The target is the bacterial tunicamycin resistance protein.

Target sequence: MIVMINGSFGVGKTTVAKLLRDALTGSAIYDPEWAGMVMMRLPQWVNLKGSGTGDFQDIDLWRKSAVAGVRLFRLFASGPVIVPMTFSRRAYFDEIVIGLRCLDPELRVFCLKASLPTVKKRLVARGTRSEGPGAEWIARRIVECAEAHRDTHFGEPVETEDRTAREVAQDITTRLQRD

Starting antibody Fv, numbered sequentially along each chain: VH: DVQLQESGPSLVKPSQTLSLTCSVTGDSVTSLSWSWIRKFPGNRLEYMGYVYYSGELYYNPSLKSRISITRDTSKNQYYLDLNSVTTEDTATYYCANTSLGYWGQGTLVTVSA VL: DIVLTQSPATLSVTPGNSVSLSCRASQSVYRRLHWYQQKSHESPRLLIKYASTLQSGIPSRFRGRGRGTRFRLSINSVETEDFGMYFCQQTQSDHRTFGGGTKLEIK

A model of the two together, with the target as the first chain:
């Protein structure tokens, strides 16, 4: 089974994913964003399709490799593969979901939600830098996510406002077991 | 909170263009996705189309040659134009954001000579 | 097109009894199936999103379940305000479609 956790930076995806891994026997976490960060640092002469925009999700190879990486992790996991990702563009989200559904028709996609002020507060509390190229990109992306994730196209909504990460993870676990 | 209100003619002649306006308060037409849906006599619902917050459009294939959805960000409104109407287009028309469950009150449009 | 078939077309029930409404999709909509209630002269009211997620303000006597092509809406202990039309809607495709509806009426 593949469980995709969509949501903004600062919404708590990583913490919830770890709690889900602990609750779901034999599960594993695959985080494709590390590959995206690497691809962003490649020299310009590598010239990946979609590179140079400041967003690794624009990179065609990254979107393809995310699906391939989940495929590989399924070979070694004895239980669910948990995939935290941040999508705010419908075309990119749909591409990944189609790819993952080819691997597992029972794919579950959840979207963790919180207000923009709450996301900003959580990022400050984590010591996220407020300046520099990385900070500017994160600041843009959290605004994009706040708008996009109001649309339930981006996954089954899971409210995180005024809830602990444990409560959120328990909610998701309950939904997975109910069906 | 978000409110939607349809406005436009209640009677349109065959072969004319049906034009409706949806006025949105409590949110921007450039956020979310905004839909037109109609209910025929006999309680059949038809999804006509929507404008996505990015400006991308979707139209029901059965209406694609006749339908246009546009928006005006300065007035915070979006519009339905349905060309070449017939009596079969008689329905109650709703503007909606179905993701959040917000619907207008609906407006009955009768197409009659 | 993804066709949604609702059954029964009409369901007569005495208040206090429980009912179950069916929605079947012509192809998998995964969990992108939603339930609406529409009473006479009112706009549709969203009850359930993603097959089973009860919306805020909807009484807990409503419950949705299902995935893929087969879905059900259950109402435990029907109340007089529950009578009306019930529609399922899929959002798996951009060509979003509704079921033909089930009329819930007093027996």
């Amino acid at each position: 089974m593949i469980v995709m956790i969509n949501g903004s930076f600062g919404v708590g995806k990583t913490t919830v994913a770890k709690l889900l891994r602990d609750a779901l026997t034999g599960s594993a976490i695959y985080d494709p964003e590390w590959a995206g960060m690497v691809m962003m640092r490649l020299p310009q002469w590598v010239n990946l399709k979609g590179s140079g925009t400041g967003d690794f999700q624009d990179i065609d190879l990254w979107r393809k490799s995310a699906v391939a990486g989940v495929r590989l992790f399924r070979l070694f996991a004895s239980g669910p593969v948990i995939v935290p990702m941040t999508f705010s563009r419908r075309a990119y989200f749909d591409e990944i979901v189609i790819g993952l559904r080819c691997l597992d028709p029972e794919l579950r996609v959840f979207c963790l939600k919180a207000s923009l002020p709450t996301v900003k507060k959580r990022l400050v509390a984590r010591g996220t830098r407020s300046e520099g190229p990385g900070a500017e990109w994160i600041a843009r992306r959290i605004v994009e996510c706040a708008e996009a994730h109001r649309d339930t196209h981006f996954g089954e909504p899971v409210e995180t406002e005024d809830r602990t990460a444990r409560e959120v993870a328990q909610d998701i676990t309950t939904r997975l077991q109910r069906d | 909170d978000v409110q939607l209100q349809e406005s436009g003619p209640s009677l349109v002649k065959p072969s004319q263009t049906l034009s409706l306006t949806c006025s949105v308060t409590g949110d921007s037409v450039t956020s979310l996705s905004w839909s037109w849906i109609r209910k025929f006599p006999g309680n059949r619902l038809e999804y006509m189309g929507y404008v996505y917050y990015s400006g991308e459009l979707y139209y029901n294939p059965s209406l694609k040659s006749r339908i246009s959805i546009t928006r005006d960000t300065s007035k915070n409104q979006y519009y339905l134009d349905l060309n070449s109407v017939t009596t079969e287009d008689t329905a109650t028309y709703y503007c909606a954001n179905t993701s959040l469950g917000y619907w207008g009150q609906g407006t009955l449009v009768t197409v009659s000579a | 097109d993804i066709v949604l078939t609702q059954s029964p077309a009409t369901l007569s029930v005495t208040p206090g009894n429980s009912v179950s409404l069916s929605c079947r999709a012509s192809q998998s909509v995964y969990r992108r199936l939603h339930w609406y209630q529409q009473k006479s002269h009112e706009s549709p009211r969203l009850l359930i999103k993603y097959a089973s997620t009860l919306q805020s303000g909807i009484p807990s006597r409503f419950r949705g379940r299902g995935r893929g092509t087969r879905f059900r809406l259950s109402i435990n202990s029907v109340e007089t305000e529950d009578f009306g039309m019930y529609f399922c809607q899929q959002t798996q495709s951009d060509h979003r479609t509704f079921g033909g509806g089930t009329k819930l009426e007093i027996k």

Nothing here is measured: all structures and effects on binding are computed predictions.

## Trial 1: H:S99T

The edit H:S99T, in CDR-H3, is predicted to weaken binding greatly. (H: and L: mark the binder's heavy and light chains; target residues have no prefix.) H:Ser99 hydrogen-bonds to Asp151, whereas the threonine variant has no reliable placement on the target. Threonine keeps the hydroxyl but adds a methyl branch, which suggests that space is tight here. The starting design remains the running best.

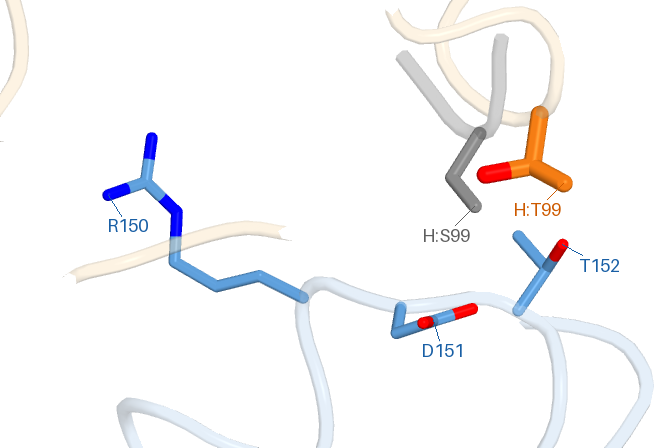
H:S99T beside Arg150, Asp151 and Thr152, with the old side chain gray, the new one orange and target residues blue. The close-ups each come from a single predicted structure, whose polar contacts are dashed; some don't hold up in repeat predictions, and the text doesn't count them.

## Trial 2: H:Y52K and L:R31K

With H:Y52K in CDR-H2 and L:R31K in CDR-L1, computed binding goes down sharply, and neither edit is kept. In the running best, H:Tyr52 lies against Arg90 and Asp151, while L:Arg31 forms a salt bridge with Asp179 and rests against Arg108 despite their like charges. The variant's position is too uncertain to assign contacts. Replacing an aromatic ring with a positive charge beside Arg90 could be costly, as could losing arginine's flat guanidinium group, but the effects cannot be separated.

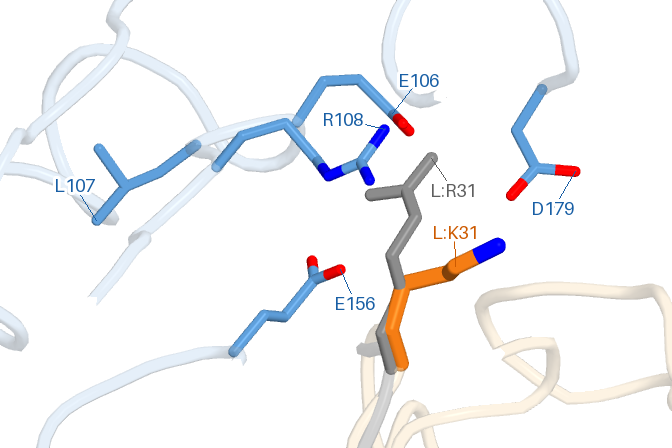
L:R31K laid onto the earlier design's pose, near Glu106, Arg108, Glu156 and Asp179.

## Trial 3: H:Y50R

H:Y50R, in CDR-H2, is expected to reduce affinity substantially and is dropped. The tyrosine hydrogen-bonds to Arg90; with arginine in its place, no dependable binding mode emerges. A likely reason is that a neutral partner for Arg90 becomes a cation that repels it.

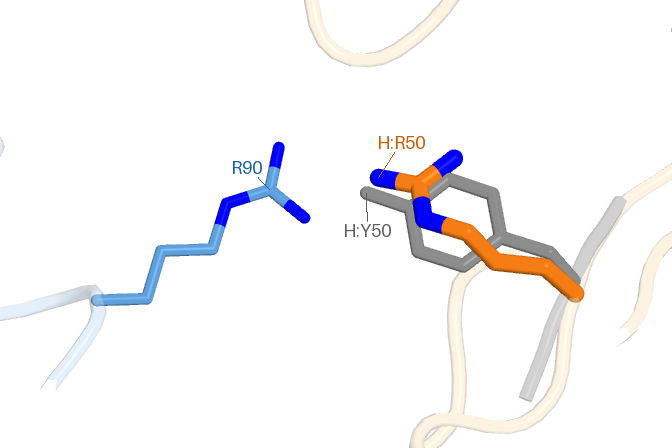
H:Y50R and Arg90, with the variant laid onto the earlier design's pose.

## Trial 4: L:Q92M

The modelled interface deteriorates severely with L:Q92M, in CDR-L3, so glutamine stays. L:Gln92 hydrogen-bonds to Arg101, and the methionine variant cannot be placed with confidence. Methionine is similar in size but lacks the amide oxygen, a good acceptor for arginine. The position appears to need polarity more than hydrophobic bulk.

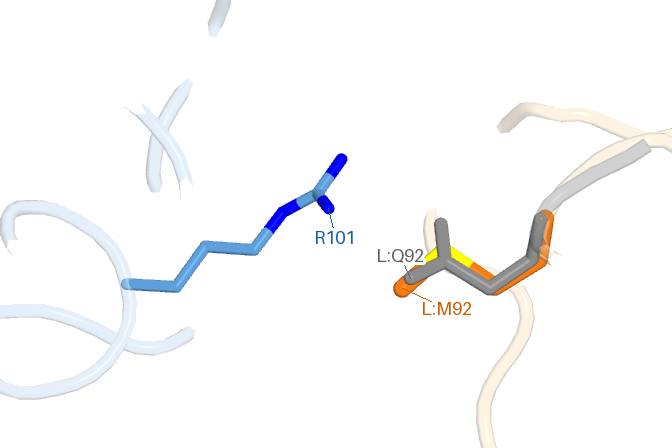
L:Q92M shown with Arg101.

## Trial 5: L:T91S

L:T91S, in CDR-L3, is predicted to stabilize the complex, and this variant becomes the running best. The edit removes a methyl group and preserves the hydroxyl. Neither residue touches the target consistently, so the contacts do not explain the gain.

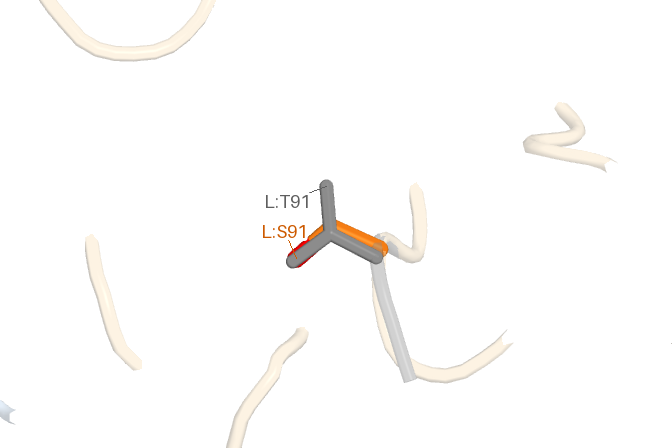
L:T91S, with no target residue close enough to draw.

## Trial 6: H:Y58N and H:L100D

Combining H:Y58N in CDR-H2 with H:L100D in CDR-H3 is expected to reduce affinity, and the pair is discarded. H:Tyr58 grazes Arg90, whereas asparagine makes no lasting contact. H:Leu100 only brushes Arg150, and aspartate forms a salt bridge with it. Hydrogen bonds also appear from H:Tyr52 to Arg90 and from L:Ser52 to Arg178.

These apparently helpful contacts leave the decline unexplained. Losing the tyrosine ring or stripping water from the aspartate might outweigh them. A new salt bridge does not guarantee a better design.

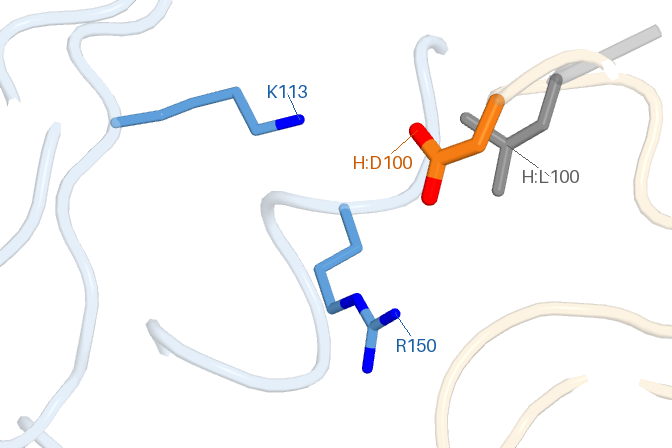
H:L100D shown with Lys113 and Arg150.

## Trial 7: H:L100E and L:H95L

With H:L100E in CDR-H3 and L:H95L in CDR-L3, the modelled interface improves, and both join L:T91S in the running best. Where leucine skims Arg150, H:Glu100 makes a salt bridge with Lys113. Neither L:His95 nor L:Leu95 steadily engages the target.

Elsewhere, H:Ser99 settles against Thr152 and hydrogen-bonds to its backbone. H:Tyr52 gains a hydrogen bond to Arg90 but loses its packing against Asp151, and L:Gln92 loses its bond to Arg101. Glutamate, one methylene longer than aspartate, may reach this basic patch more comfortably. However, each acid comes with a different second edit, so the credit belongs to the pair.

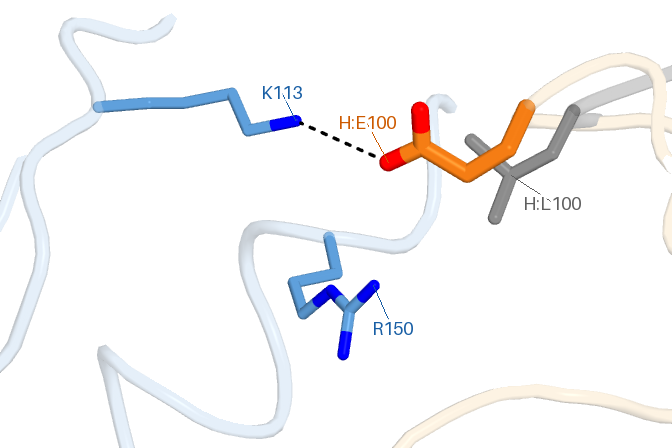
H:L100E shown with Lys113 and Arg150.

## Trial 8: H:L32G

H:L32G, in CDR-H1, is predicted to destabilize the complex markedly and is not kept. Leucine rests against Arg150, while glycine holds no steady contact. The binder shifts, losing the packing of L:Arg31 against Asp179 and the hydrogen bonds from L:Arg32 to His153 and L:Ser52 to Arg178. Leucine's bulk probably helps seat the whole Fv, and glycine may also loosen the loop.

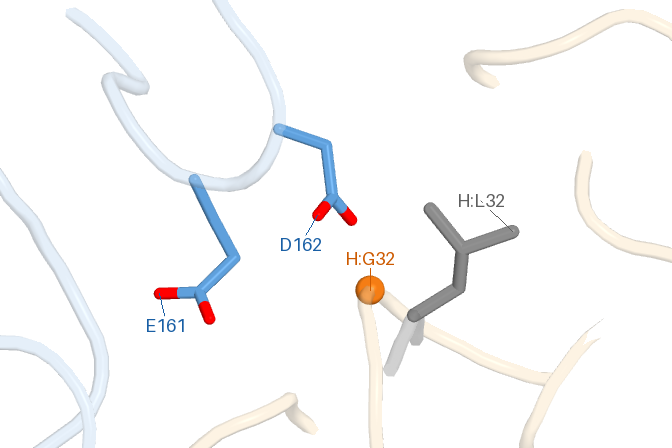
H:L32G with Glu161 and Asp162, the old binder laid onto the new pose.

## Trial 9: H:Y102Q

Computed binding goes down with H:Y102Q, in CDR-H3, leaving the running best unchanged. Tyrosine has only a glancing contact with Arg150, and glutamine has none that persists. The larger changes fall on its neighbors: H:Ser99 loses packing and a hydrogen bond with Thr152, and H:Glu100 loses its salt bridge to Lys113. The ring may therefore support the loop's shape.

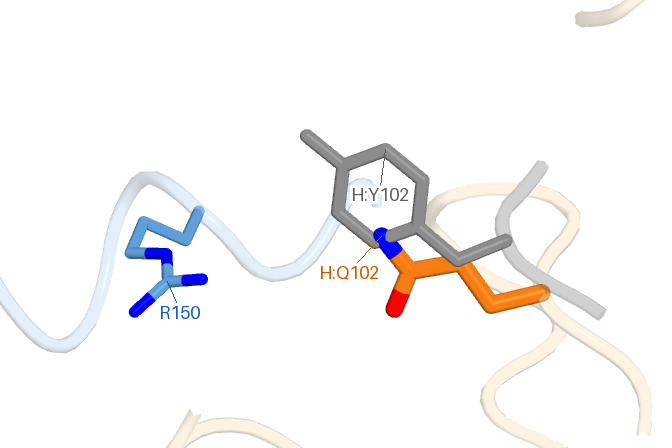
H:Y102Q shown with Arg150.

## Trial 10: H:Y52L

H:Y52L, in CDR-H2, is expected to reduce affinity greatly, so tyrosine is retained. H:Tyr52 both lies against Arg90 and hydrogen-bonds to it; the leucine variant yields no trustworthy complex. Leucine offers neither a flat aromatic face nor a hydroxyl, suggesting that hydrophobicity alone is insufficient.

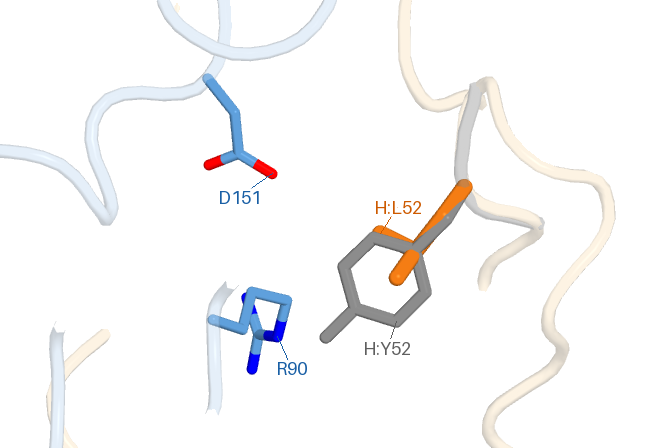
H:Y52L laid onto the earlier design's pose, beside Arg90 and Asp151.

## Trial 11: H:S99F

With H:S99F in CDR-H3, the modelled interface deteriorates drastically, and the edit is set aside. Serine nestles against Thr152, hydrogen-bonding to its side chain and backbone. The phenylalanine variant has no well-defined placement. Its ring adds bulk and cannot replace those bonds. Since threonine also fares poorly despite its hydroxyl, crowding is a plausible explanation for both results.

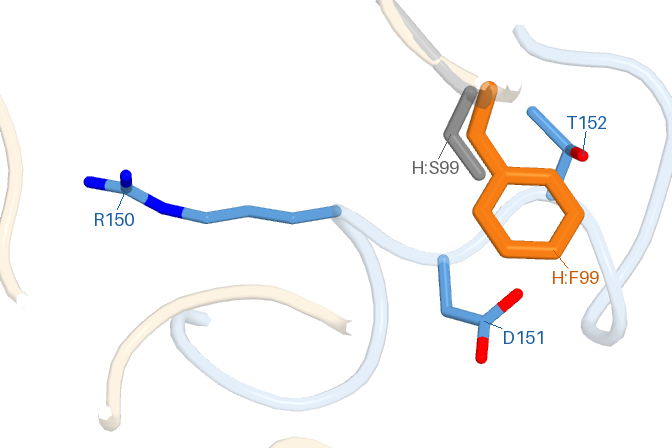
H:S99F shown with Arg150, Asp151 and Thr152.

## Trial 12: L:Y30G and L:R31Y

Together, the CDR-L1 edits L:Y30G and L:R31Y are predicted to weaken binding considerably, and neither is carried forward. Glycine gives up the packing of L:Tyr30 against Arg101. L:Tyr31 still touches Arg108 and Asp179, and replaces a like-charge encounter with a hydrogen bond to Arg108, but forfeits arginine's salt bridges to Glu156 and Asp179.

The bridge from H:Glu100 to Lys113 also disappears, along with hydrogen bonds from L:Arg32 to His153 and L:Ser52 to Asp179. L:Asp94 ends up near the target's own, equally negative Asp94. Lost packing and poorer charge pairing could both contribute, though neither edit is isolated.

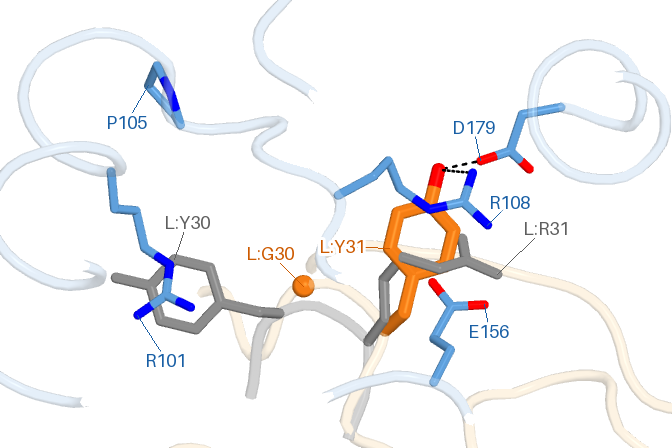
L:Y30G and L:R31Y shown with Arg101, Arg108, Glu156 and Asp179.

## Trial 13: L:Q92E

L:Q92E, in CDR-L3, is expected to enhance affinity and enters the running best. By this stage glutamine hardly reaches Arg101, whereas glutamate forms a salt bridge with it. Adding charge with little change in shape apparently outweighs the loss of L:Arg31 packing against Asp179 and of a hydrogen bond from L:Arg32 to His153. Together with the methionine result, this suggests that Arg101 prefers an oxygen-bearing partner, ideally a charged one.

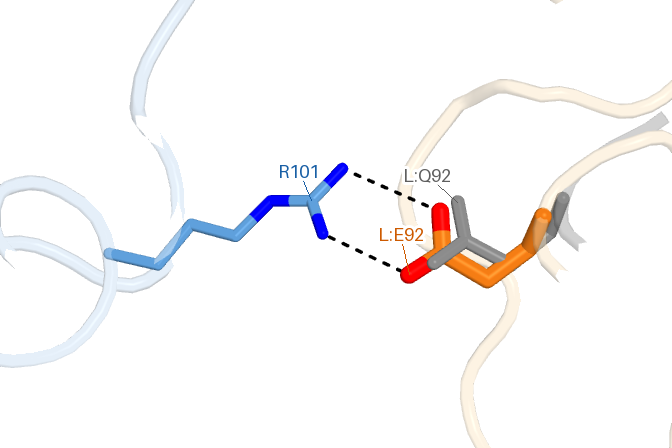
L:Q92E shown with Arg101.

## Trial 14: H:Y52R

Computed binding goes down steeply with H:Y52R, in CDR-H2, and the running best stands. Tyrosine's packing and hydrogen bond with Arg90 give way to a complex with no reliable arrangement. Repulsion may contribute, as it may with lysine. Yet neutral leucine also does badly, so the shared cause is more likely the loss of tyrosine's ring and hydroxyl.

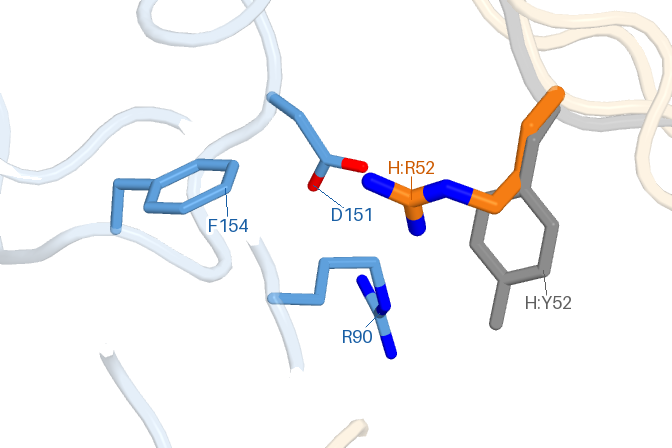
H:Y52R laid onto the earlier design's pose, with Arg90, Asp151 and Phe154.

## The resulting design

The overall best is the design from trial 13, carrying H:L100E, L:T91S, L:Q92E and L:H95L. It is predicted to bind much more strongly than the start, and its interface is modelled with confidence.

Final sequence: VH: DVQLQESGPSLVKPSQTLSLTCSVTGDSVTSLSWSWIRKFPGNRLEYMGYVYYSGELYYNPSLKSRISITRDTSKNQYYLDLNSVTTEDTATYYCANTSEGYWGQGTLVTVSA VL: DIVLTQSPATLSVTPGNSVSLSCRASQSVYRRLHWYQQKSHESPRLLIKYASTLQSGIPSRFRGRGRGTRFRLSINSVETEDFGMYFCQQSESDLRTFGGGTKLEIK

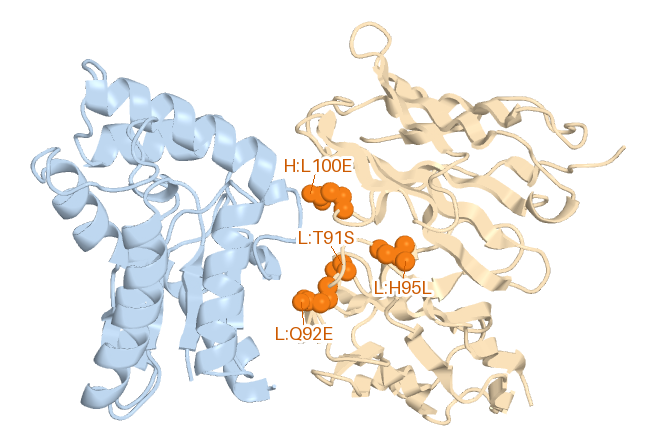
The whole final complex, with the target pale blue, the binder pale orange and side chains that differ from the start as orange spheres.

## What this target wants

The predictions favor acidic side chains facing the target's basic residues. The clearest case is L:Glu92 opposite Arg101. H:Glu100, which finally bridges both Lys113 and Arg150, is supported only as part of a pair. H:Asp27 with Arg150 and L:Asp94 with Arg90 fit the pattern but are untested. At acidic sites the charges reverse, with L:Arg31 meeting Asp179 and framework L:Arg67 meeting Glu106.

They also favor particular shapes: a small serine at H:99 against Asp151 and Thr152, tyrosine at H:52 against Arg90, and leucine at H:32 against Arg150. L:Tyr30 covers Arg101, and the unedited L:Tyr50 lies across Thr152 and Gly155 to Pro157. H:Tyr50 and H:Tyr102 are worth keeping even without prominent final contacts.

The changes to avoid, by these predictions, are extra bulk at H:99, positive charge at H:50 or H:52, an aliphatic substitute for H:Tyr52, glycine at H:32, and a nonpolar side chain at L:92.